# Mutating a nanobody against a nucleotidyl transferase domain protein

The target is a polymerase nucleotidyl transferase domain-containing protein from Pseudomonadota, possibly a single domain of it.

Target sequence: MKRLPIDQETLKNLCQKYRIRRLALFGSVLKGTENLDSDIDLIVEFYQDTQPTLFDLVMMEEAFSKLMKRPVDLRTPAELSRYFRKQVLEEAEVQYESA

Starting nanobody sequence: QVQLVESGGGSVQAGGSLRLSCAASGNTSGILFIGWFRQAPGKEREGVAALEYDDLQTYYADSVKGRFTVSLDNAKNTVYLQMNSLKPEDTALYYCAAKAYRPSGGGDQRRPGLYWGQGTQVTVSA

This is the structural model for those sequences.
Amino acid sequence: MKRLPIDQETLKNLCQKYRIRRLALFGSVLKGTENLDSDIDLIVEFYQDTQPTLFDLVMMEEAFSKLMKRPVDLRTPAELSRYFRKQVLEEAEVQYESA
Amino acid sequence: QVQLVESGGGSVQAGGSLRLSCAASGNTSGILFIGWFRQAPGKEREGVAALEYDDLQTYYADSVKGRFTVSLDNAKNTVYLQMNSLKPEDTALYYCAAKAYRPSGGGDQRRPGLYWGQGTQVTVSA
Repeated sequence: MKRLPIDQETLKNLCQKYRIRRLALFGSVLKGTENLDSDIDLIVEFYQDTQPTLFDLVMMEEAFSKLMKRPVDLRTPAELSRYFRKQVLEEAEVQYESA
Repeated sequence: QVQLVESGGGSVQAGGSLRLSCAASGNTSGILFIGWFRQAPGKEREGVAALEYDDLQTYYADSVKGRFTVSLDNAKNTVYLQMNSLKPEDTALYYCAAKAYRPSGGGDQRRPGLYWGQGTQVTVSA
């Protein structure tokens, strides 16, 4: 099932390049307020031994945005409000997860 | 929306100094950070220096640590990159980028967006 405007092989290669373990769609799905030009909100989880810098996250966000031809907002689980984090993670729709 | 305009690029000899400016305009009250990135010919864009607006925490790439300083002039909504002891390998197109909340566009969504300037060229000759 495809929810992102990007082919699955390209998505897989990009996630492998950045050592992303899990990528999930949230935000618009939870609110039911998305339109065709809305930002794409993604939760990104990395392998435990991977510690991206602020710069790495900016460049990843730009790369995804270019490939999806839409603004992308990447957030780690830690960047979510602790009051909503568990619910957001449980309700997010997985788009990529490493085997 | 945040608009970013870089200036201050130019040509200098190795060992020289330049100061880049990134003037932010538009909806600047929601800026989370402003950072400098650079792209040399044939290379990927890389981070150089960044400043978080909340606590003024700064970040530097290892290759520029001790030579470059990022600072904020809050009154002018301008972030500066002071570049000292320049080397030929610092030659690149320098971009300013900001992470900032967008204005609420018809309701309650307040999400950070990433905004880029057009870039300013820095050339360091041996």

All structures and binding outcomes here are predicted by computer, and none is measured. Residues are numbered sequentially along each chain, without an antibody numbering scheme.

The site has a hydrophobic side and a polar side. On the first, the target's helical residues Leu54, Phe55, Val58 and Met59 meet the binder's Phe33, Phe37, Arg45, Ala50, Tyr59, Leu114 and Trp116. The second faces CDR3, the binder's third antigen-binding loop. Here binder Lys99 forms salt bridges with target Glu61 and Asp73, binder Arg102 with target Asp39, and binder Arg111 with target Asp41.

Every mutation is in the binder, and each mutant is built on, and compared with, the best design so far.

## 1. Gly106→Pro/Pro112→Ser

As a result of Gly106→Pro/Pro112→Ser in CDR3, predicted affinity increases. Pro112 only grazes target Asp73 and Arg75, whereas serine hydrogen-bonds to that aspartate through both backbone and side chain. Proline has neither a backbone NH nor a hydroxyl to offer, which may explain the gain. Position 106 makes no lasting contact either way, though proline there could help by stiffening the loop. Both mutations are carried forward.

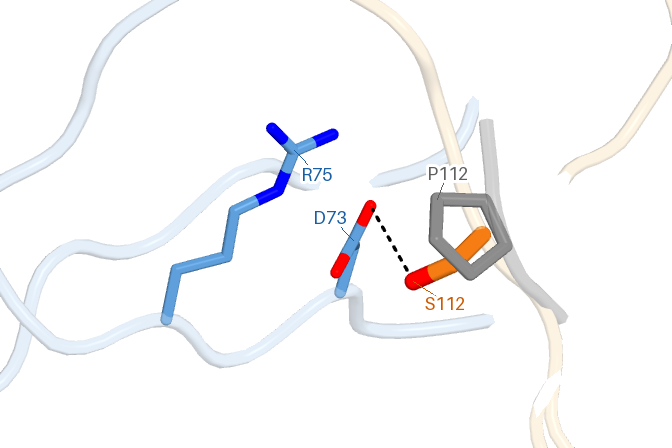
Pro112→Ser, with the old side chain in gray, the new one in orange, and target Asp73 and Arg75 in blue. Only one of the repeated predictions is pictured each time, with dashes for its possible hydrogen bonds; the description keeps to bonds found in a majority of the models.

## 2. Gln109→Pro

The Gln109→Pro mutant is predicted to behave much like the best design so far. This CDR3 glutamine skims several target residues, including Phe26 and Val88, and proline settles against those two. Meanwhile, binder Asp108 loses contact with target Phe84, so gain and loss may cancel. Gln109 stays.

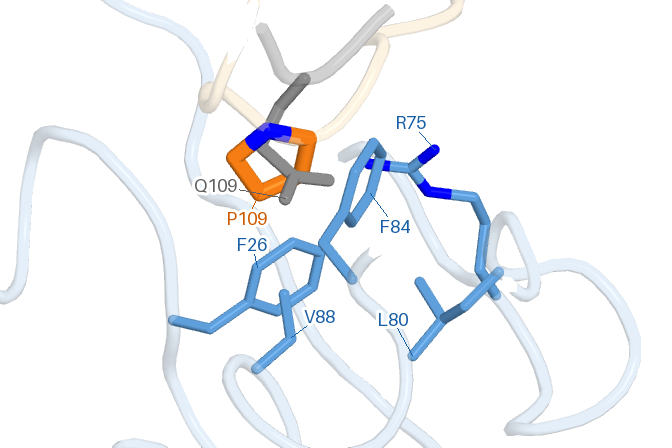
Gln109→Pro with target Phe26, Arg75, Leu80, Phe84 and Val88.

## 3. Asp108→Trp

Once Asp108→Trp is introduced in CDR3, the modelled interaction persists essentially unaltered. Aspartate and tryptophan both rest against target Phe84. An aromatic ring might seem the better partner for phenylalanine, but the larger side chain finds no additional partner. The mutation is not kept.

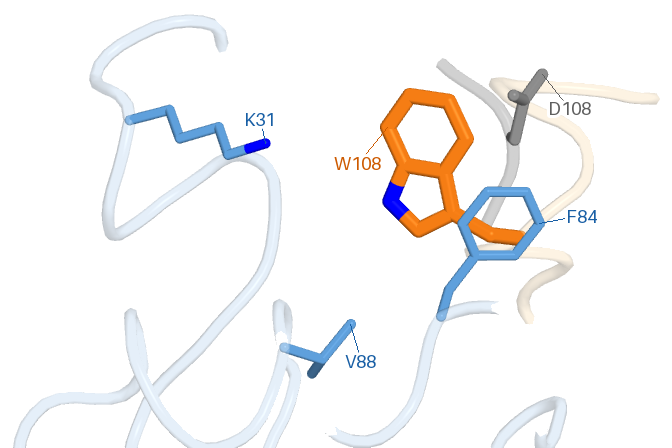
Asp108→Trp with target Lys31, Phe84 and Val88.

## 4. Phe33→Leu/Arg110→Ser

With Phe33→Leu/Arg110→Ser, computed affinity decreases. In CDR1, Phe33 covers target Leu54 and Val58, while the smaller leucine reaches only the former. In CDR3, position 110 keeps its backbone hydrogen bond to target Arg75. Other binder residues gain packing on target Asp39 but lose it on target Phe55 and Phe84. Thinner hydrophobic coverage is a plausible cause, although the mutations cannot be judged separately. Both are dropped.

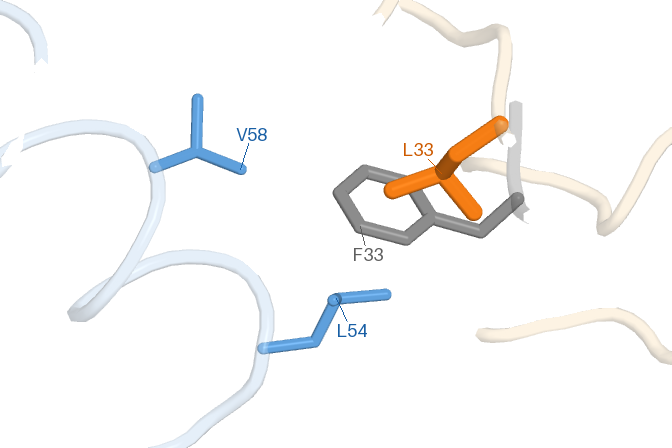
Phe33→Leu with target Leu54 and Val58.

## 5. Gly113→Arg

The Gly113→Arg mutant behaves as an improved binder in the prediction. Glycine at this CDR3 position has no stable partner. Arginine forms a salt bridge with target Asp39 and lies against target Pro71, so its long, positively charged side chain appears well matched to this acidic edge of the site. Arg113 joins the design.

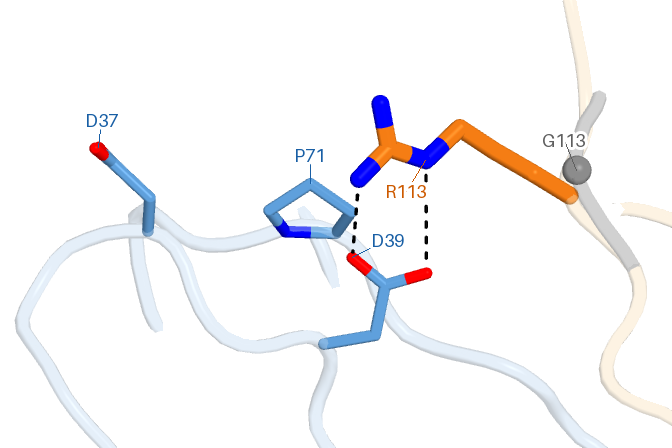
Gly113→Arg with target Asp37, Asp39 and Pro71.

## 6. Leu114→Glu

Once Leu114→Glu is introduced in CDR3, the predicted interaction weakens sharply. Leucine sits against target Val58, whereas glutamate presses a negative charge against target Glu61. Binder Ser112 also loses its hydrogen bonds to target Asp73. Trading a hydrophobic contact for repulsion probably unsettles this stretch of the loop. Leu114 stays.

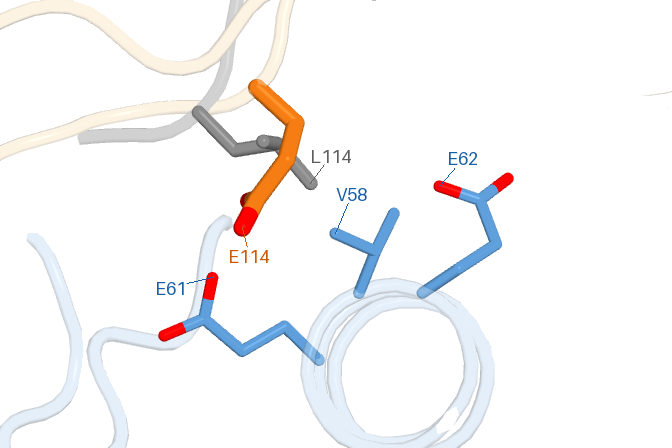
Leu114→Glu with target Val58, Glu61 and Glu62.

## 7. Ala50→Val/Arg110→Gly

As a result of Ala50→Val/Arg110→Gly, predicted affinity falls. Valine in CDR2 touches target Phe55 as alanine does, but binder Tyr59 loses its contact with that ring, perhaps through crowding. Gly110 preserves the backbone bond to target Arg75, yet may make CDR3 more flexible. Either change could be responsible, and neither is kept.

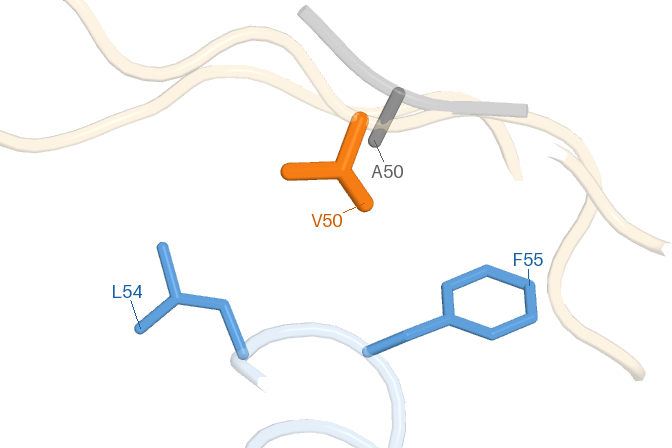
Ala50→Val with target Leu54 and Phe55.

## 8. Gly105→Tyr/Arg110→Gln

The Gly105→Tyr/Arg110→Gln mutant is predicted to be an improved binder. Gly105 has no regular contact, while tyrosine reaches out from CDR3 to target Thr33. Gln110 retains the backbone bond to target Arg75 and removes a positive charge from its vicinity, although binder Lys99 now comes close to it. The added surface, the altered charge or both may help. Both mutations are carried forward.

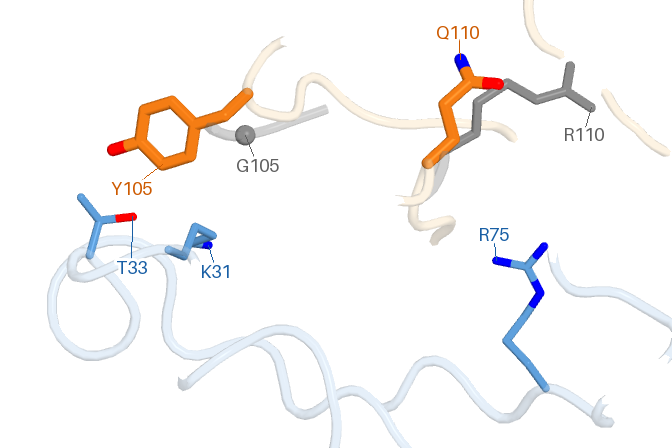
Gly105→Tyr/Arg110→Gln with target Lys31, Thr33 and Arg75.

## 9. Ala50→Gly/Arg111→Lys

Once Ala50→Gly/Arg111→Lys is introduced, the modelled interaction weakens greatly. Without its methyl group, position 50 hardly reaches target Phe55. In CDR3, lysine keeps the arginine's packing against target Asp41 and forms a salt bridge that the arginine lacks at this stage, while binder Gln109 leaves target Leu80. The lost packing may outweigh the new charge pair, though neither mutation is tested alone. Both are discarded.

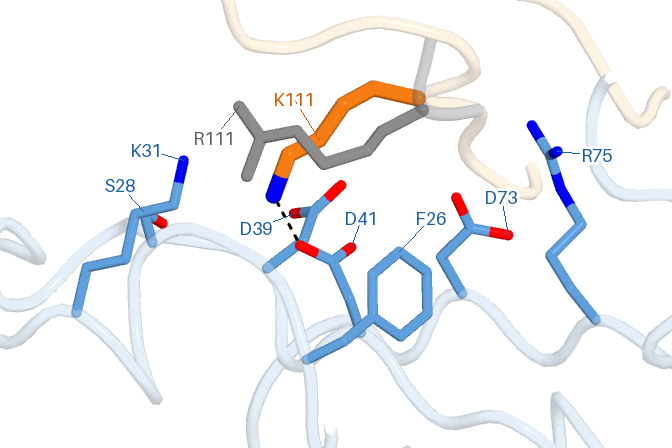
Arg111→Lys with target residues including Lys31, Asp39, Asp41 and Asp73.

## 10. Glu52→Tyr/Ser104→Gly

With Glu52→Tyr/Ser104→Gly, computed affinity holds roughly steady. In CDR2, Glu52 only brushes target Leu54, while tyrosine lays its ring against it. However, binder Tyr59 lets go of target Leu54 and Phe55, so one tyrosine may simply stand in for another. Position 104 in CDR3 has no lasting contact in either form. The best design so far is unchanged.

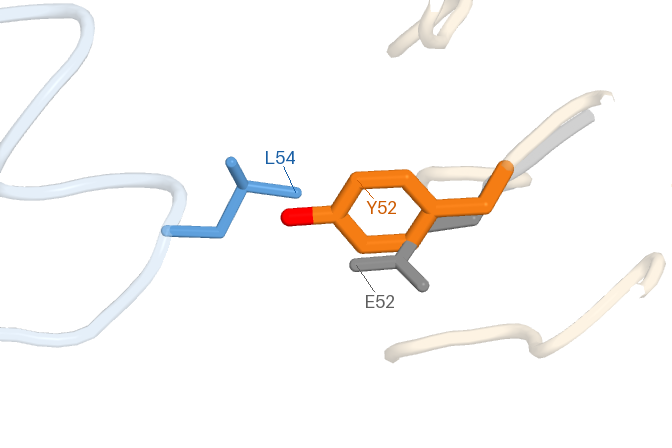
Glu52→Tyr with target Leu54.

## 11. Glu52→Tyr/Arg111→Ala

The Glu52→Tyr/Arg111→Ala mutant behaves as an improved binder in the model. Tyr52 again takes over from Tyr59 at target Leu54. Ala111 gives up the arginine's contact with target Asp41, and CDR3 changes partners. Binder Arg102 replaces Lys99 in the salt bridge to target Asp73, despite nearing target Arg75, and binder Tyr105 meets target Gly27.

Since Tyr52 brings no net gain in mutant 10, the comparison points toward Ala111, alone or together with the tyrosine. A small side chain may leave its neighbors room to fit better. Both mutations are kept.

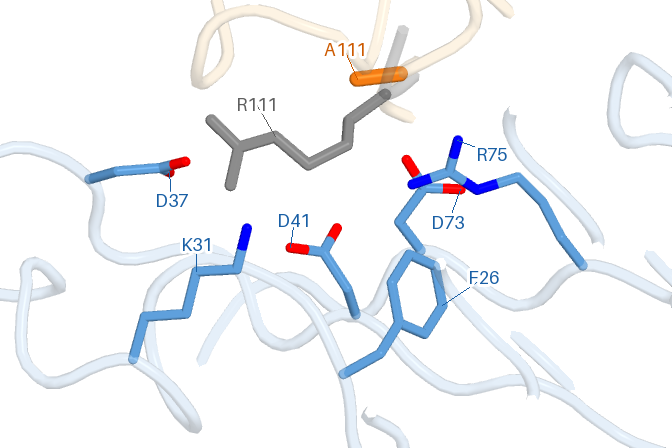
Arg111→Ala with target residues including Asp41, Asp73 and Arg75.

## 12. Phe33→Leu/Gln109→Asp

Once Phe33→Leu/Gln109→Asp is introduced, the predicted interaction weakens. Leu33 loses target Val58 and scarcely reaches target Leu54. Position 109 has no stable contact before or after. Binder Tyr59 returns to target Leu54 and binder Tyr105 gains target Phe26, apparently without compensating. The missing ring is the more visible explanation, but the added charge could also matter. Neither mutation is retained.

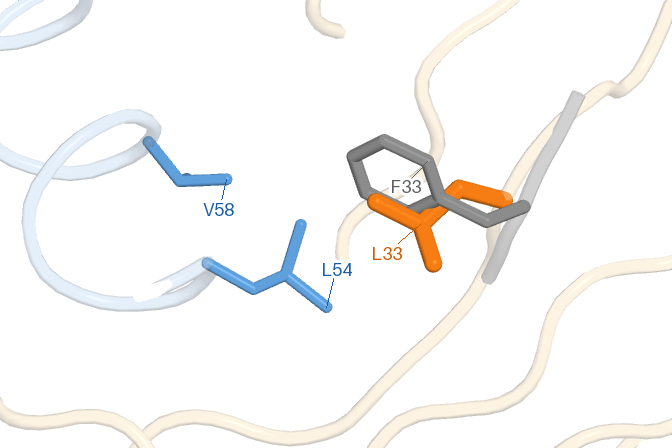
Phe33→Leu beside target Leu54 and Val58.

## 13. Asp108→Met/Arg113→Ile

As a result of Asp108→Met/Arg113→Ile, predicted affinity drops steeply. By now Asp108, although near the like charge of target Asp41, forms a salt bridge with target Arg75 and touches target Phe84. Methionine holds neither partner. Isoleucine cannot reproduce the bridge from Arg113 to target Asp39, and binder Arg102 loses its bridges to target Asp41 and Asp73. Although binder Lys99 and Ser112 regain bonds to target Asp73, hydrophobic replacements seem to disrupt a connected network of charges. Both are dropped.

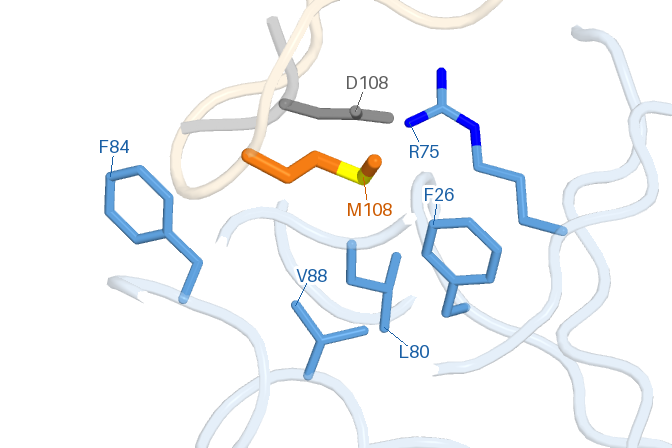
Asp108→Met with target Phe26, Arg75, Leu80, Phe84 and Val88.

## 14. Phe33→Leu/Ser104→Gly

The Phe33→Leu/Ser104→Gly mutant is predicted to be a severely compromised binder. Leu33 keeps target Leu54 but again misses target Val58. Position 104 still has no steady partner, yet binder Arg102 loses its bridge to target Asp73 and binder Tyr105 leaves target Phe84. Each Leu33 mutant has fared worse, which suggests that the ring matters, though each carries a second mutation. Here glycine may add to the cost by loosening CDR3. Neither change is kept.

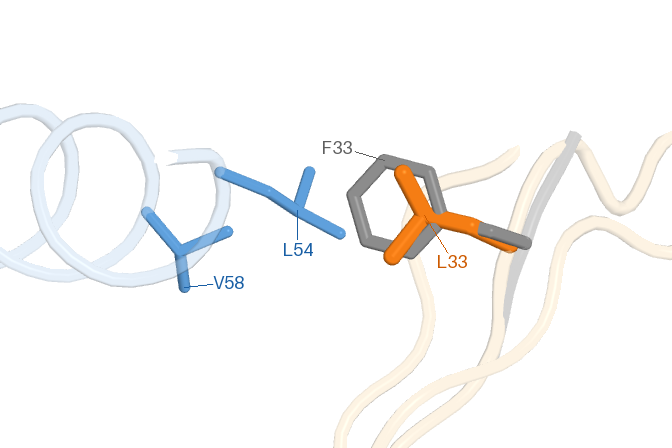
Phe33→Leu shown with target Leu54 and Val58.

## 15. Arg113→Trp

Once Arg113→Trp is introduced, the computed interaction weakens greatly. Tryptophan lies against target Asp39 and Pro71 but cannot form the arginine's salt bridge with the aspartate. Binder Tyr105 and Asp108 also part from target Phe84. This single mutation isolates position 113 and, in line with the glycine and isoleucine versions, suggests that positive charge matters more there than bulk. Arg113 stays.

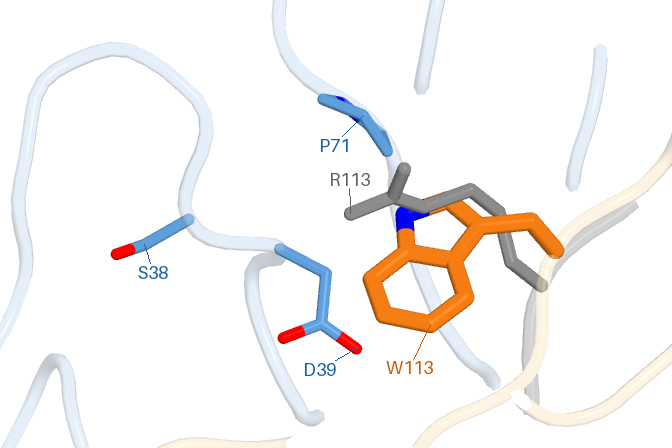
Arg113→Trp with target Ser38, Asp39 and Pro71.

## 16. Gln110→Gly

As a result of Gln110→Gly, expected affinity decreases. In the best design so far, Gln110 hydrogen-bonds to the backbone of target Glu79 and Ser81 and rests on target Leu80. Glycine offers only its own backbone, bonded to target Arg75. The binder shifts on the target, separating its Arg102 from target Asp73 and its Tyr105 from target Gly27. The glutamine side chain probably helps hold this arrangement, and it stays.

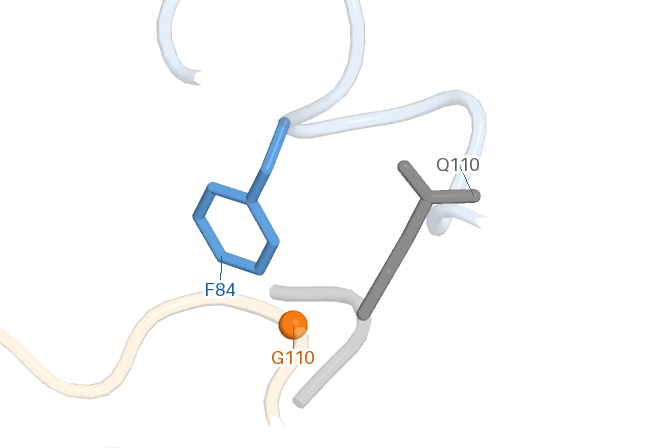
Gln110→Gly with target Phe84, the old binder superimposed on the new pose.

## 17. Tyr105→Asn/Gln110→His

The Tyr105→Asn/Gln110→His mutant behaves as a compromised binder in the prediction. Asparagine loses the tyrosine's contacts with target Gly27 and Phe84. His110, like glycine, trades the glutamine's contacts for a backbone bond to target Arg75. The pose moves again, and binder Asp108 loses target Arg75 and Phe84. Both mutations remove contacts, so both may contribute, and neither is kept.

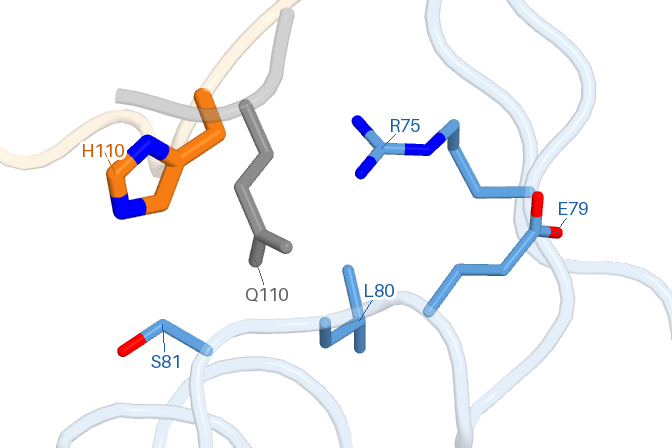
Gln110→His with target Arg75, Glu79, Leu80 and Ser81.

## 18. Phe33→Gly/Asp108→Tyr

Once Phe33→Gly/Asp108→Tyr is introduced, the predicted interaction weakens drastically. The binder cannot be placed reliably, so its new contacts are unknown. The mutations remove the ring that covers target Leu54 and Val58 and the charge that pairs with target Arg75, plausibly undermining both sides of the site at once. Both are discarded.

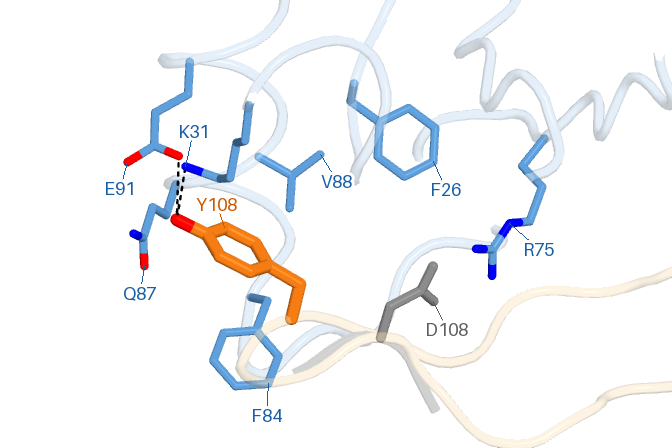
Asp108→Tyr with target residues including Phe26, Arg75 and Phe84.

## The best design

Mutant 11 is the best overall, carrying Glu52→Tyr/Gly105→Tyr/Gly106→Pro/Arg110→Gln/Arg111→Ala/Pro112→Ser/Gly113→Arg. It is predicted to bind far better than the starting nanobody, and its interface is modelled with confidence.

Final sequence: QVQLVESGGGSVQAGGSLRLSCAASGNTSGILFIGWFRQAPGKEREGVAALYYDDLQTYYADSVKGRFTVSLDNAKNTVYLQMNSLKPEDTALYYCAAKAYRPSYPGDQQASRLYWGQGTQVTVSA

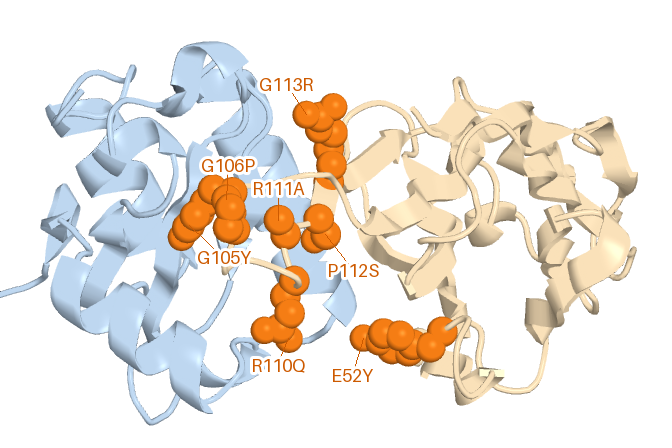
The final complex, with the target in pale blue, the binder in pale orange, and side chains that differ from the start as orange spheres.

## What this target wants from a binder

The predictions favor close hydrophobic coverage of target Leu54, Phe55, Val58 and Met59. The binder supplies it with aromatic rings at 33 and 52, alanine at 50 and leucine at 114. Its framework residues Phe37, Arg45 and Trp116 complete the cover, and its Glu44 pairs with target Lys17, although no mutant tests these positions.

On the polar side, they favor well-placed charges in CDR3. Binder Arg113 pairs with target Asp39, binder Lys99 with target Glu61, and binder Arg102 with target Asp39, Asp41 and Asp73. Binder Asp108 pairs with target Arg75, though tryptophan is tolerated at 108 in an earlier design. Around these charges, the favored binder has serine at 112 for a backbone bond to target Asp73, glutamine at 110 to reach the target's backbone, tyrosine at 105 against target Gly27 and Phe84, and a small residue at 111.

The clearest changes to avoid are glutamate at 114, tryptophan at 113 and glycine in place of Gln110, each of which lowers predicted affinity on its own. Paired mutations also argue, less directly, against shrinking binder Phe33 or Tyr105 and against changing the size of Ala50. Overall, the predictions favor a new contact only when the rest of the interface gives up little to make it.